# Minibinder mutations against a Nocardia winged helix-turn-helix transcriptional regulator

Target sequence: MPRRNYDHFCSVSRALDVVGDRWSLLVVRELSSGPRRYSDLFADLPGISTDMLATRLRDLEQDGILIRRRVGPRAATTVYELTESGAALRPVLEALSDWGTPRLGTRRATDAVRAHWFALPLGHAVARQLPQGSATVHIGDAVFHYVIDHDTITHHDGPATDPDREFHLQLDEAIEVALGAPLTAAQAER

Starting design, 64 residues: SYDDVAEIYIIGMEELLQDPNASEAFVKKAYKDFMDFVKKNGVDNQKLIDKHKRIYEEAMKQFQ

Structure prediction before any mutation:
């Protein structure tokens, strides 16, 4: 289906022409810490249809936000990866996460949760304890790390090499920190 | 256009073929979703349709 454009000479409208469709920025969210296979994306976007995911990937690729790449032994695995242009949307995701945090409300029994979705809101808590450097975070079995320089916070798959801090949280602890609870010395000691 | 989307469906089925944890029901649903997409959008690239079908049939051998 052809995509609708606003036909507004407006930088916000132009951005929304690219990422304003349902699921588009959430696909970018799932690629923000590293490349993903189609099935990884489908599993971590609960509620998306196969038609919607395939269409969003095609459109984002055509708009230069992501590429597909062959990896692994004999190049048998296809992954999707953000381009430089797509990675430049990270501050947009941060702003949406900051704006959206007060709207989380009470977790419902039917809400899907993925540990890595907290990488955006937890970044502020980590940066308060580590203004510069790297920090590995474990949430249950999920592992990612931050790279922090006073003005920027990025997050990446897997543990950091020689991290300045390491935190271990259960999922419910990560939720509390996302809602404003401080990281504790016990979480750093585990 | 629609050929590009069909290729993404093919990539998805290739992943299922290589997934030892894929259920029979999920593989069948993935094939149905692709065929529904083909019908809805009038996809006429028989090479892509046949390719998806071959991969689906190979994936289904895991359940025999």
């Amino acid at each position: 289906m052809p995509r609708r454009n606003y036909d507004h000479f407006c930088s916000v409208s132009r951005a929304l022409d690219v990422v304003g469709d349902r699921w588009s920025l959430l696909v970018v969210r799932e690629l923000s810490s590293g490349p993903r296979r189609y099935s990884d994306l489908f599993a971590d976007l609960p509620g998306i249809s196969t038609d919607m995911l395939a269409t969003r990937l095609r459109d984002l690729e055509q708009d230069g936000i992501l590429i597909r790449r062959r990896v692994g032994p004999r190049a048998a695995t296809t992954v999707y990866e953000l381009t430089e242009s797509g990675a430049a949307l990270r501050p947009v995701l941060e702003a949406l996460s900051d704006w959206g945090t007060p709207r989380l409300g009470t977790r419902r029994a039917t809400d899907a949760v993925r540990a890595h979705w907290f990488a955006l809101p937890l970044g502020h808590a980590v940066a308060r304890q580590l203004p510069q450097g790297s920090a590995t975070v474990h949430i249950g079995d999920a592992v990612f790390h931050y790279v922090i320089d006073h003005d920027t916070i990025t997050h990446h798959d897997g543990p950091a090499t020689d991290p300045d801090r390491e935190f271990h949280l259960q999922l419910d602890e990560a939720i509390e920190v996302a809602l404003g609870a401080p990281l504790t010395a016990a979480q750093a000691e585990r | 256009s629609y050929d590009d989307v069909a290729e993404i469906y093919i990539i998805g089925m290739e992943e299922l073929l290589q997934d030892p944890n894929a259920s029979e029901a999920f593989v069948k649903k993935a094939y149905k979703d692709f065929m529904d997409f083909v019908k809805k959008n009038g996809v006429d690239n028989q090479k892509l349709i046949d390719k998806h079908k071959r991969i689906y049939e190979e994936a289904m051998k895991q359940f025999q």

The site on this regulator comprised helical residues (Y38, S39, F42, T50, D51, A54, T55, L57, R58, Q62), strand residues (R68, R70, T77, T78, Y80) and loop residues R37 and A76. The binder met it mainly through helix 1. All structures and binding effects were computed, and none was measured. Each round mutated the binder and compared it with the reference, the best design up to that point.

## The two ends of helix 1

In round 1, E15D was predicted to strengthen binding and was kept. Both acids hydrogen-bonded to the target's S39 side chain and Y38 and S39 backbone. The shorter aspartate packed against S39 instead of Y38, possibly settling the helix closer. Binder Q18 gained a hydrogen bond to target T77, while binder K40 lost its salt bridge to target D51.

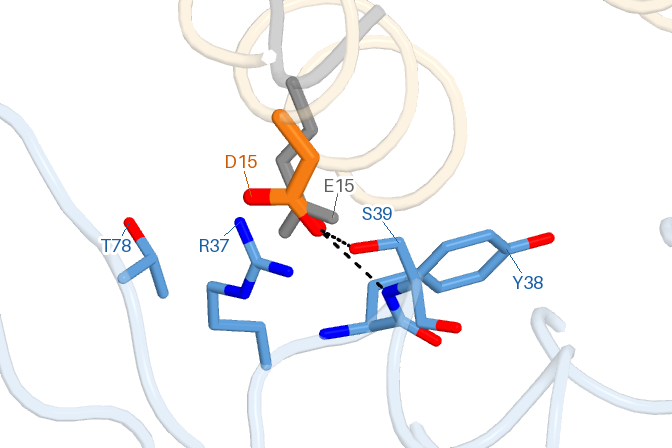
E15D beside target R37, Y38, S39 and T78, with the old side chain gray, the new one orange and target residues blue. Dashes in these pictures mark polar contacts in a single prediction; the description keeps to bonds found in a majority of the models.

Round 2 introduced D4E/F26L, and predicted affinity was higher. The longer E4 still lay against target R58 and also reached Q62 with a hydrogen bond. In helix 2, L26 gave up the phenylalanine's contact with target F42. Both mutations were carried forward, their separate effects unknown.

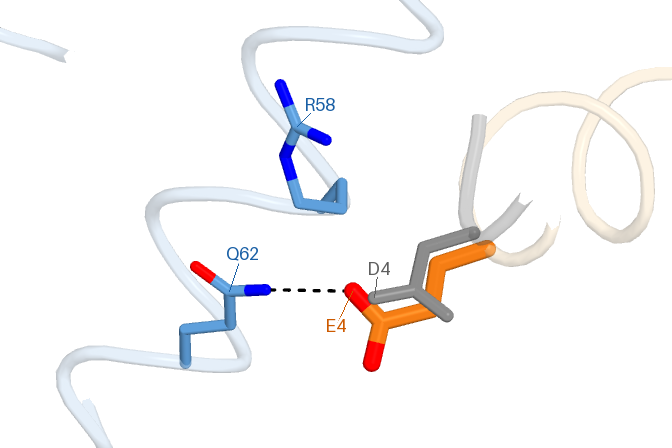
D4E with target R58 and Q62.

## The central face of helix 1

I11M/K40Q, in round 3, was a far poorer predicted binder. No reliable pose emerged. I11 had rested against target R68 and T78, whereas K40 in helix 2 had only grazed target D51. Loss of the branched isoleucine was therefore the likelier cause, though it was not isolated.

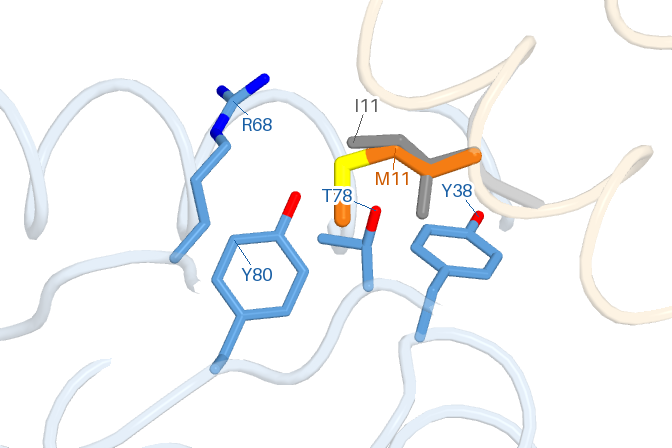
I11M, laid onto the reference pose, with target Y38, R68, T78 and Y80.

In round 4, S1G/V5A was predicted to impair binding severely, and the binder could not be placed with confidence. The S1 backbone had hydrogen-bonded to target R58, and V5 had covered A54 and R58. Alanine offers less nonpolar surface and glycine loosens the chain, so either could have contributed.

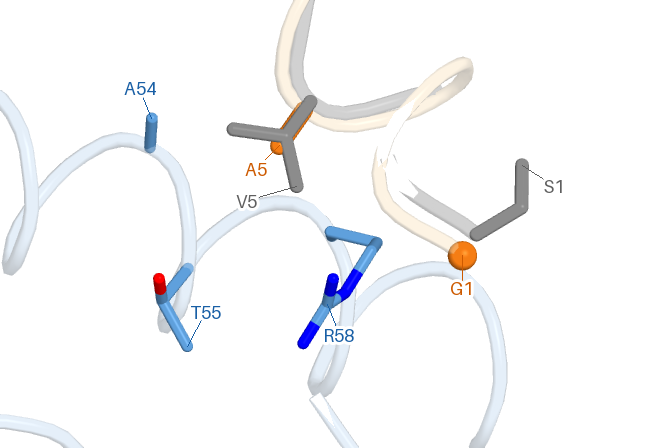
S1G/V5A with target A54, T55 and R58.

The predicted effect of I11E in round 5 was strongly negative. Yet the glutamate formed a salt bridge with target R68, hydrogen-bonded to Y80 and retained contact with T78. These bonds probably did not repay the cost of stripping water from a charge placed where isoleucine had packed.

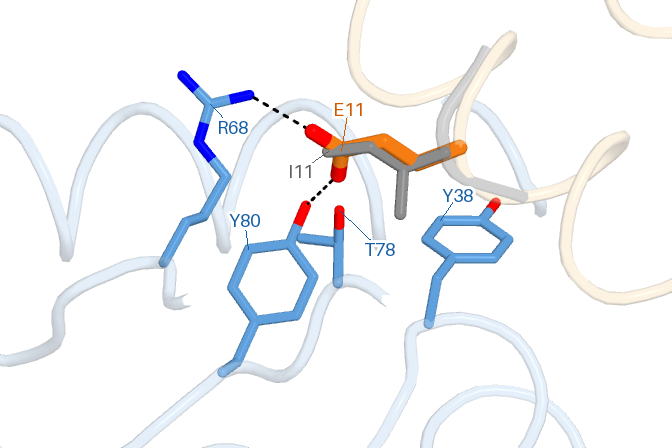
I11E with target Y38, R68, T78 and Y80.

Round 6 tested V5I/G12Y, a better predicted binder that became the reference. I5 lay against target T55 and R58 rather than A54 and R58. Where glycine had scarcely reached the target, Y12 spread across Y38, S39 and T50, plausibly filling empty space. Binder E4 also gained a salt bridge to target R58.

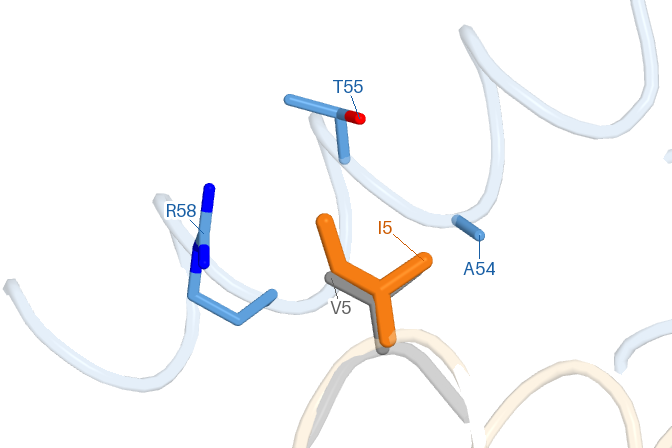
V5I with target A54, T55 and R58.

## Around target Y38 and S39

D15G/Q18I was predicted to weaken binding in round 7. Glycine lost all of the aspartate's hydrogen bonds to target Y38 and S39. I18 still touched target A76 and T77 but could not hydrogen-bond to them as glutamine had. A new salt bridge from binder D19 to target R37 apparently did not compensate.

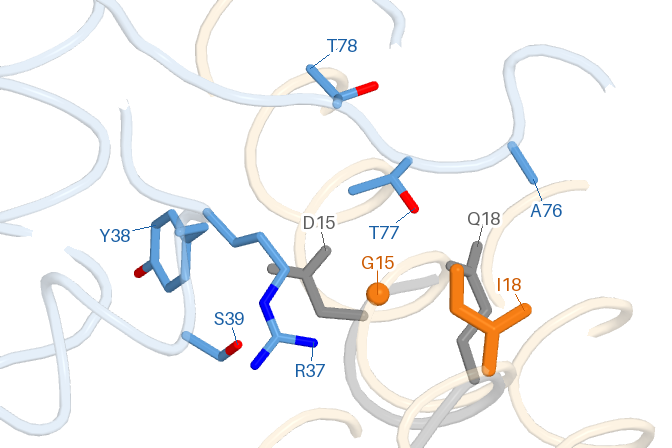
D15G/Q18I with target R37, Y38, S39, A76, T77 and T78.

With Y12A in round 8, predicted affinity was lower. Alanine touched target Y38 but reached neither S39 nor T50. This single mutation supported a contribution from the tyrosine, probably through the surface its ring covered.

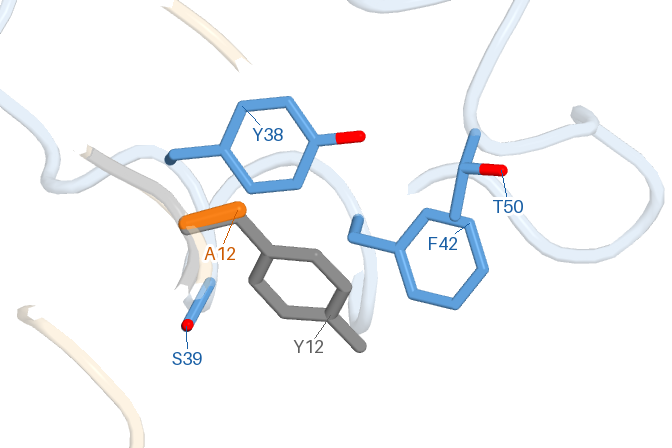
Y12A with target Y38, S39, F42 and T50.

## The R58 side and helix 1 as a whole

Round 9, E4H/Y9E, gave a much poorer predicted binder. No dependable pose was found. E4 had paired with target R58 and Q62, while Y9 had engaged T50 and the D51 backbone. Histidine removed a favorable charge, and glutamate would put an acid near target D51; either might explain the loss.

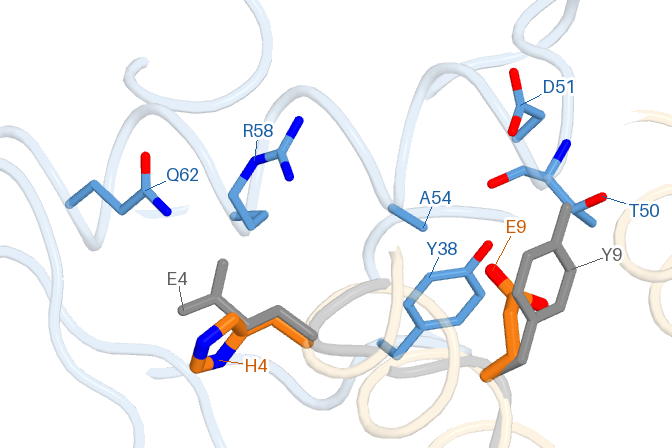
E4H/Y9E, laid onto the reference pose, with target Y38, T50, D51, A54, R58 and Q62.

S1T/F37H left predicted affinity about the same in round 10 and was not adopted. T1 preserved the hydrogen bond to target R58, as expected for a backbone interaction. In helix 2, histidine only brushed target D51, like the phenylalanine before it.

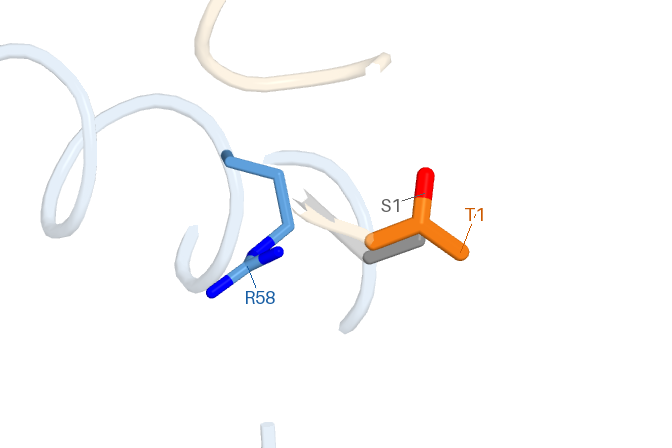
S1T with target R58.

In round 11, the predicted effect of E4D/D15E was roughly neutral, so the reference stood. D4 lost the salt bridge to target R58 but still hydrogen-bonded to Q62, and E15 maintained the bonds to Y38 and S39. Although both positions had changed in earlier improvements, acid length seemed to matter little in this background, unless opposing effects cancelled.

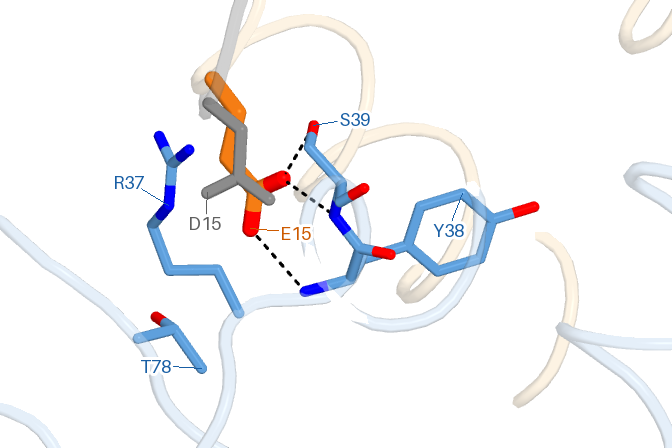
D15E with target R37, Y38, S39 and T78.

Round 12 made I5Y, which was predicted to impair binding. Tyrosine retained contact with target T55 and R58, reached M1 and hydrogen-bonded to D59. However, binder S1 and E4 lost their hydrogen bonds to target R58 and Q62, suggesting that the ring crowded this end of the helix.

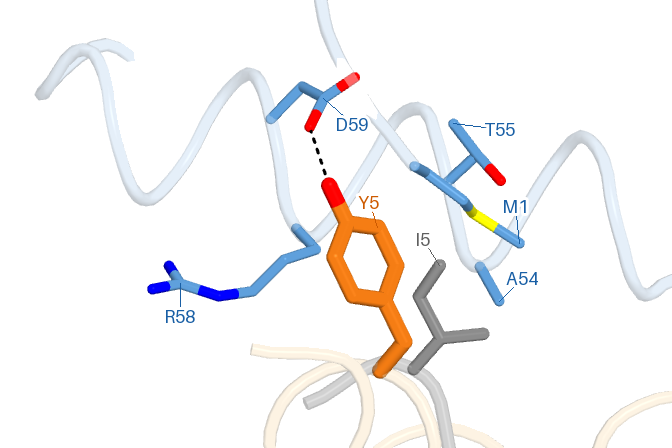
I5Y with target M1, A54, T55, R58 and D59.

Predicted affinity was far lower for Y12I/D15L in round 13. I12 touched target Y38, T50 and A54, while L15 met Y38 and T78 without any of the aspartate's hydrogen bonds. The binder shifted, and its S1 and E4 lost hold of target R58. Nonpolar contact seemed a poor substitute for those bonds, although both mutations may have contributed.

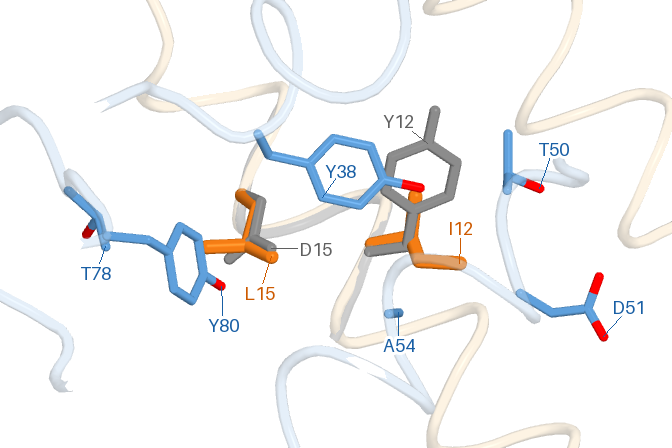
Y12I/D15L, with the old binder laid onto the new pose, beside target Y38, T50, D51, A54, T78 and Y80.

## Helix 1 and the supporting helices

Y12A/I55V, in round 14, was a poorer predicted binder. A12 again touched only target Y38, and position 55 in binder helix 3 made no lasting target contact with either side chain. The result resembled that of Y12A alone.

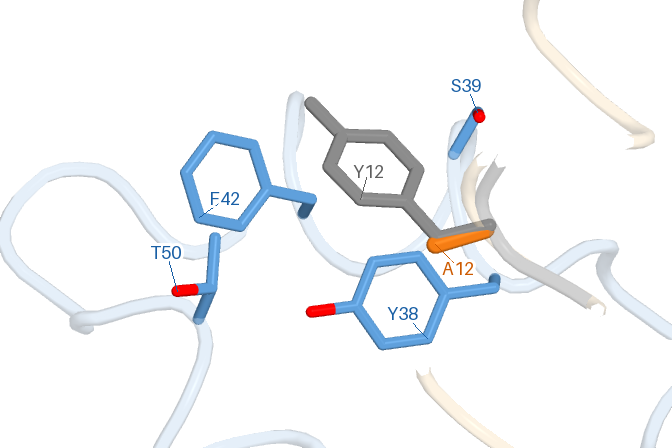
Y12A with target Y38, S39, F42 and T50.

For Y12A/Y31W in round 15, the predicted effect was negative. Neither aromatic residue at position 31 in helix 2 engaged the target steadily. Loss of the Y12 contacts with target S39 and T50 was again the simplest explanation.

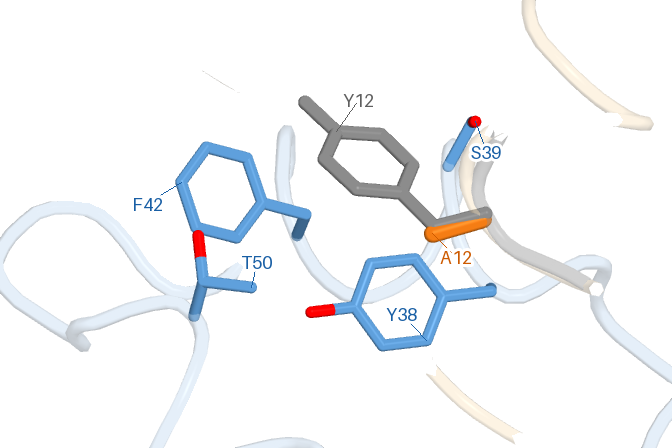
Y12A beside target Y38, S39, F42 and T50.

In round 16, Y9R/D33Y was predicted to weaken binding greatly. R9 kept a hydrogen bond to target T50 and formed a salt bridge with D51, but lost the bond to the D51 backbone. In helix 2, Y33 hardly reached target T50, to which aspartate had hydrogen-bonded. Either loss may have outweighed the new charge pair.

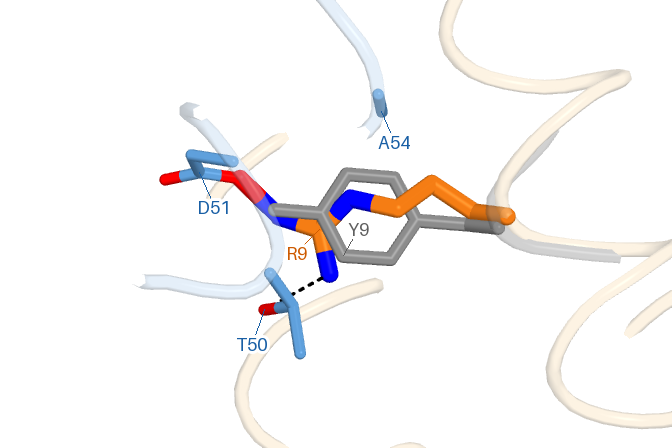
Y9R with target T50, D51 and A54.

Round 17, A6V/K47E, produced essentially no change in predicted affinity and was not retained. Position 6 in helix 1 and position 47 in helix 3 had no steady target contact before or after, consistent with their tolerance.

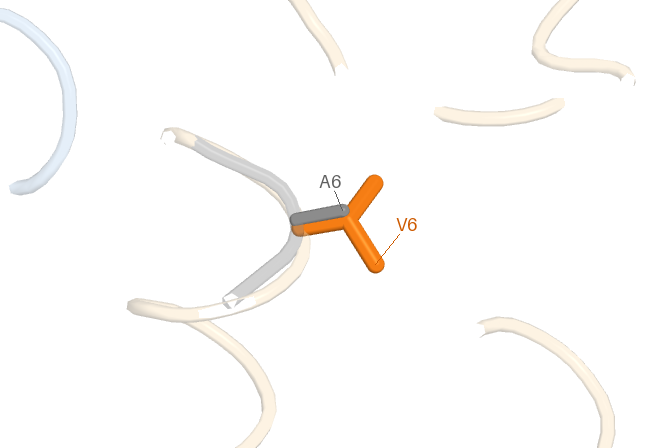
A6V, with no target residue near enough to draw.

D15V was predicted to impair binding severely in round 18. It yielded no trustworthy pose. Valine cannot accept the hydrogen bonds that aspartate received from target Y38 and S39, which probably anchored the helix. Glutamate had preserved them, whereas every variant carrying a nonpolar residue or glycine here fared worse.

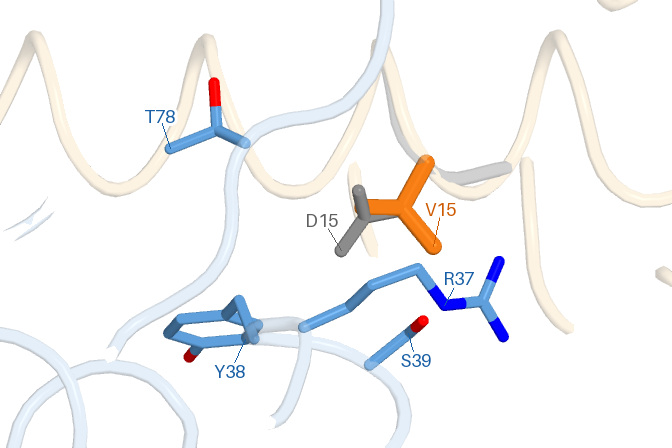
D15V, laid onto the reference pose, with target R37, Y38, S39 and T78.

## The resulting interface

The best design came from round 6 and carried D4E/V5I/G12Y/E15D/F26L. It was a far better predicted binder than the starting design, with a confidently modelled interface.

Final sequence: SYDEIAEIYIIYMEDLLQDPNASEALVKKAYKDFMDFVKKNGVDNQKLIDKHKRIYEEAMKQFQ

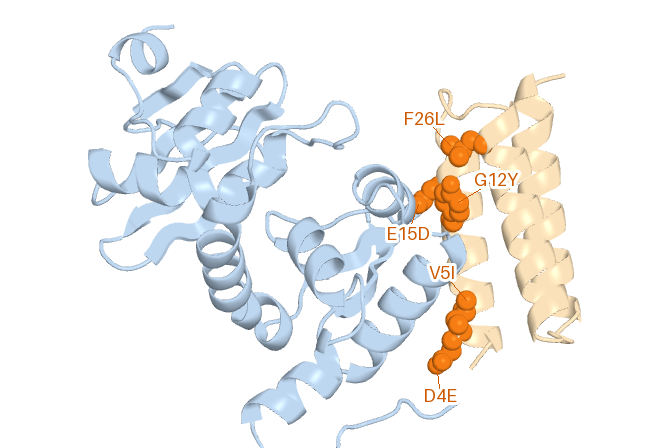
The final complex, with the target pale blue, the binder pale orange and side chains that differ from the start as orange spheres.

The predictions favored a helix with a nonpolar center and an acid toward each end. At binder position 15, aspartate or glutamate bonded to target S39 and the Y38–S39 backbone; at position 4, either acid suited target R58 and Q62. Between them, the preferred residues were a medium-sized branched side chain at 5, isoleucine at 11 against target R68 and T78, and tyrosine at 12 across Y38, S39 and T50.

Binder I8, never mutated, lay against target Y38, A54, L57 and R58. Binder Y9 and D33 hydrogen-bonded to target T50, and binder Q18 to A76 and T77, though none was tested alone.

The predictions disfavored a nonpolar residue at 15, an acid at 11, alanine at 12 and a bulky ring at 5. New salt bridges did not rescue variants that gave up established packing or hydrogen bonds.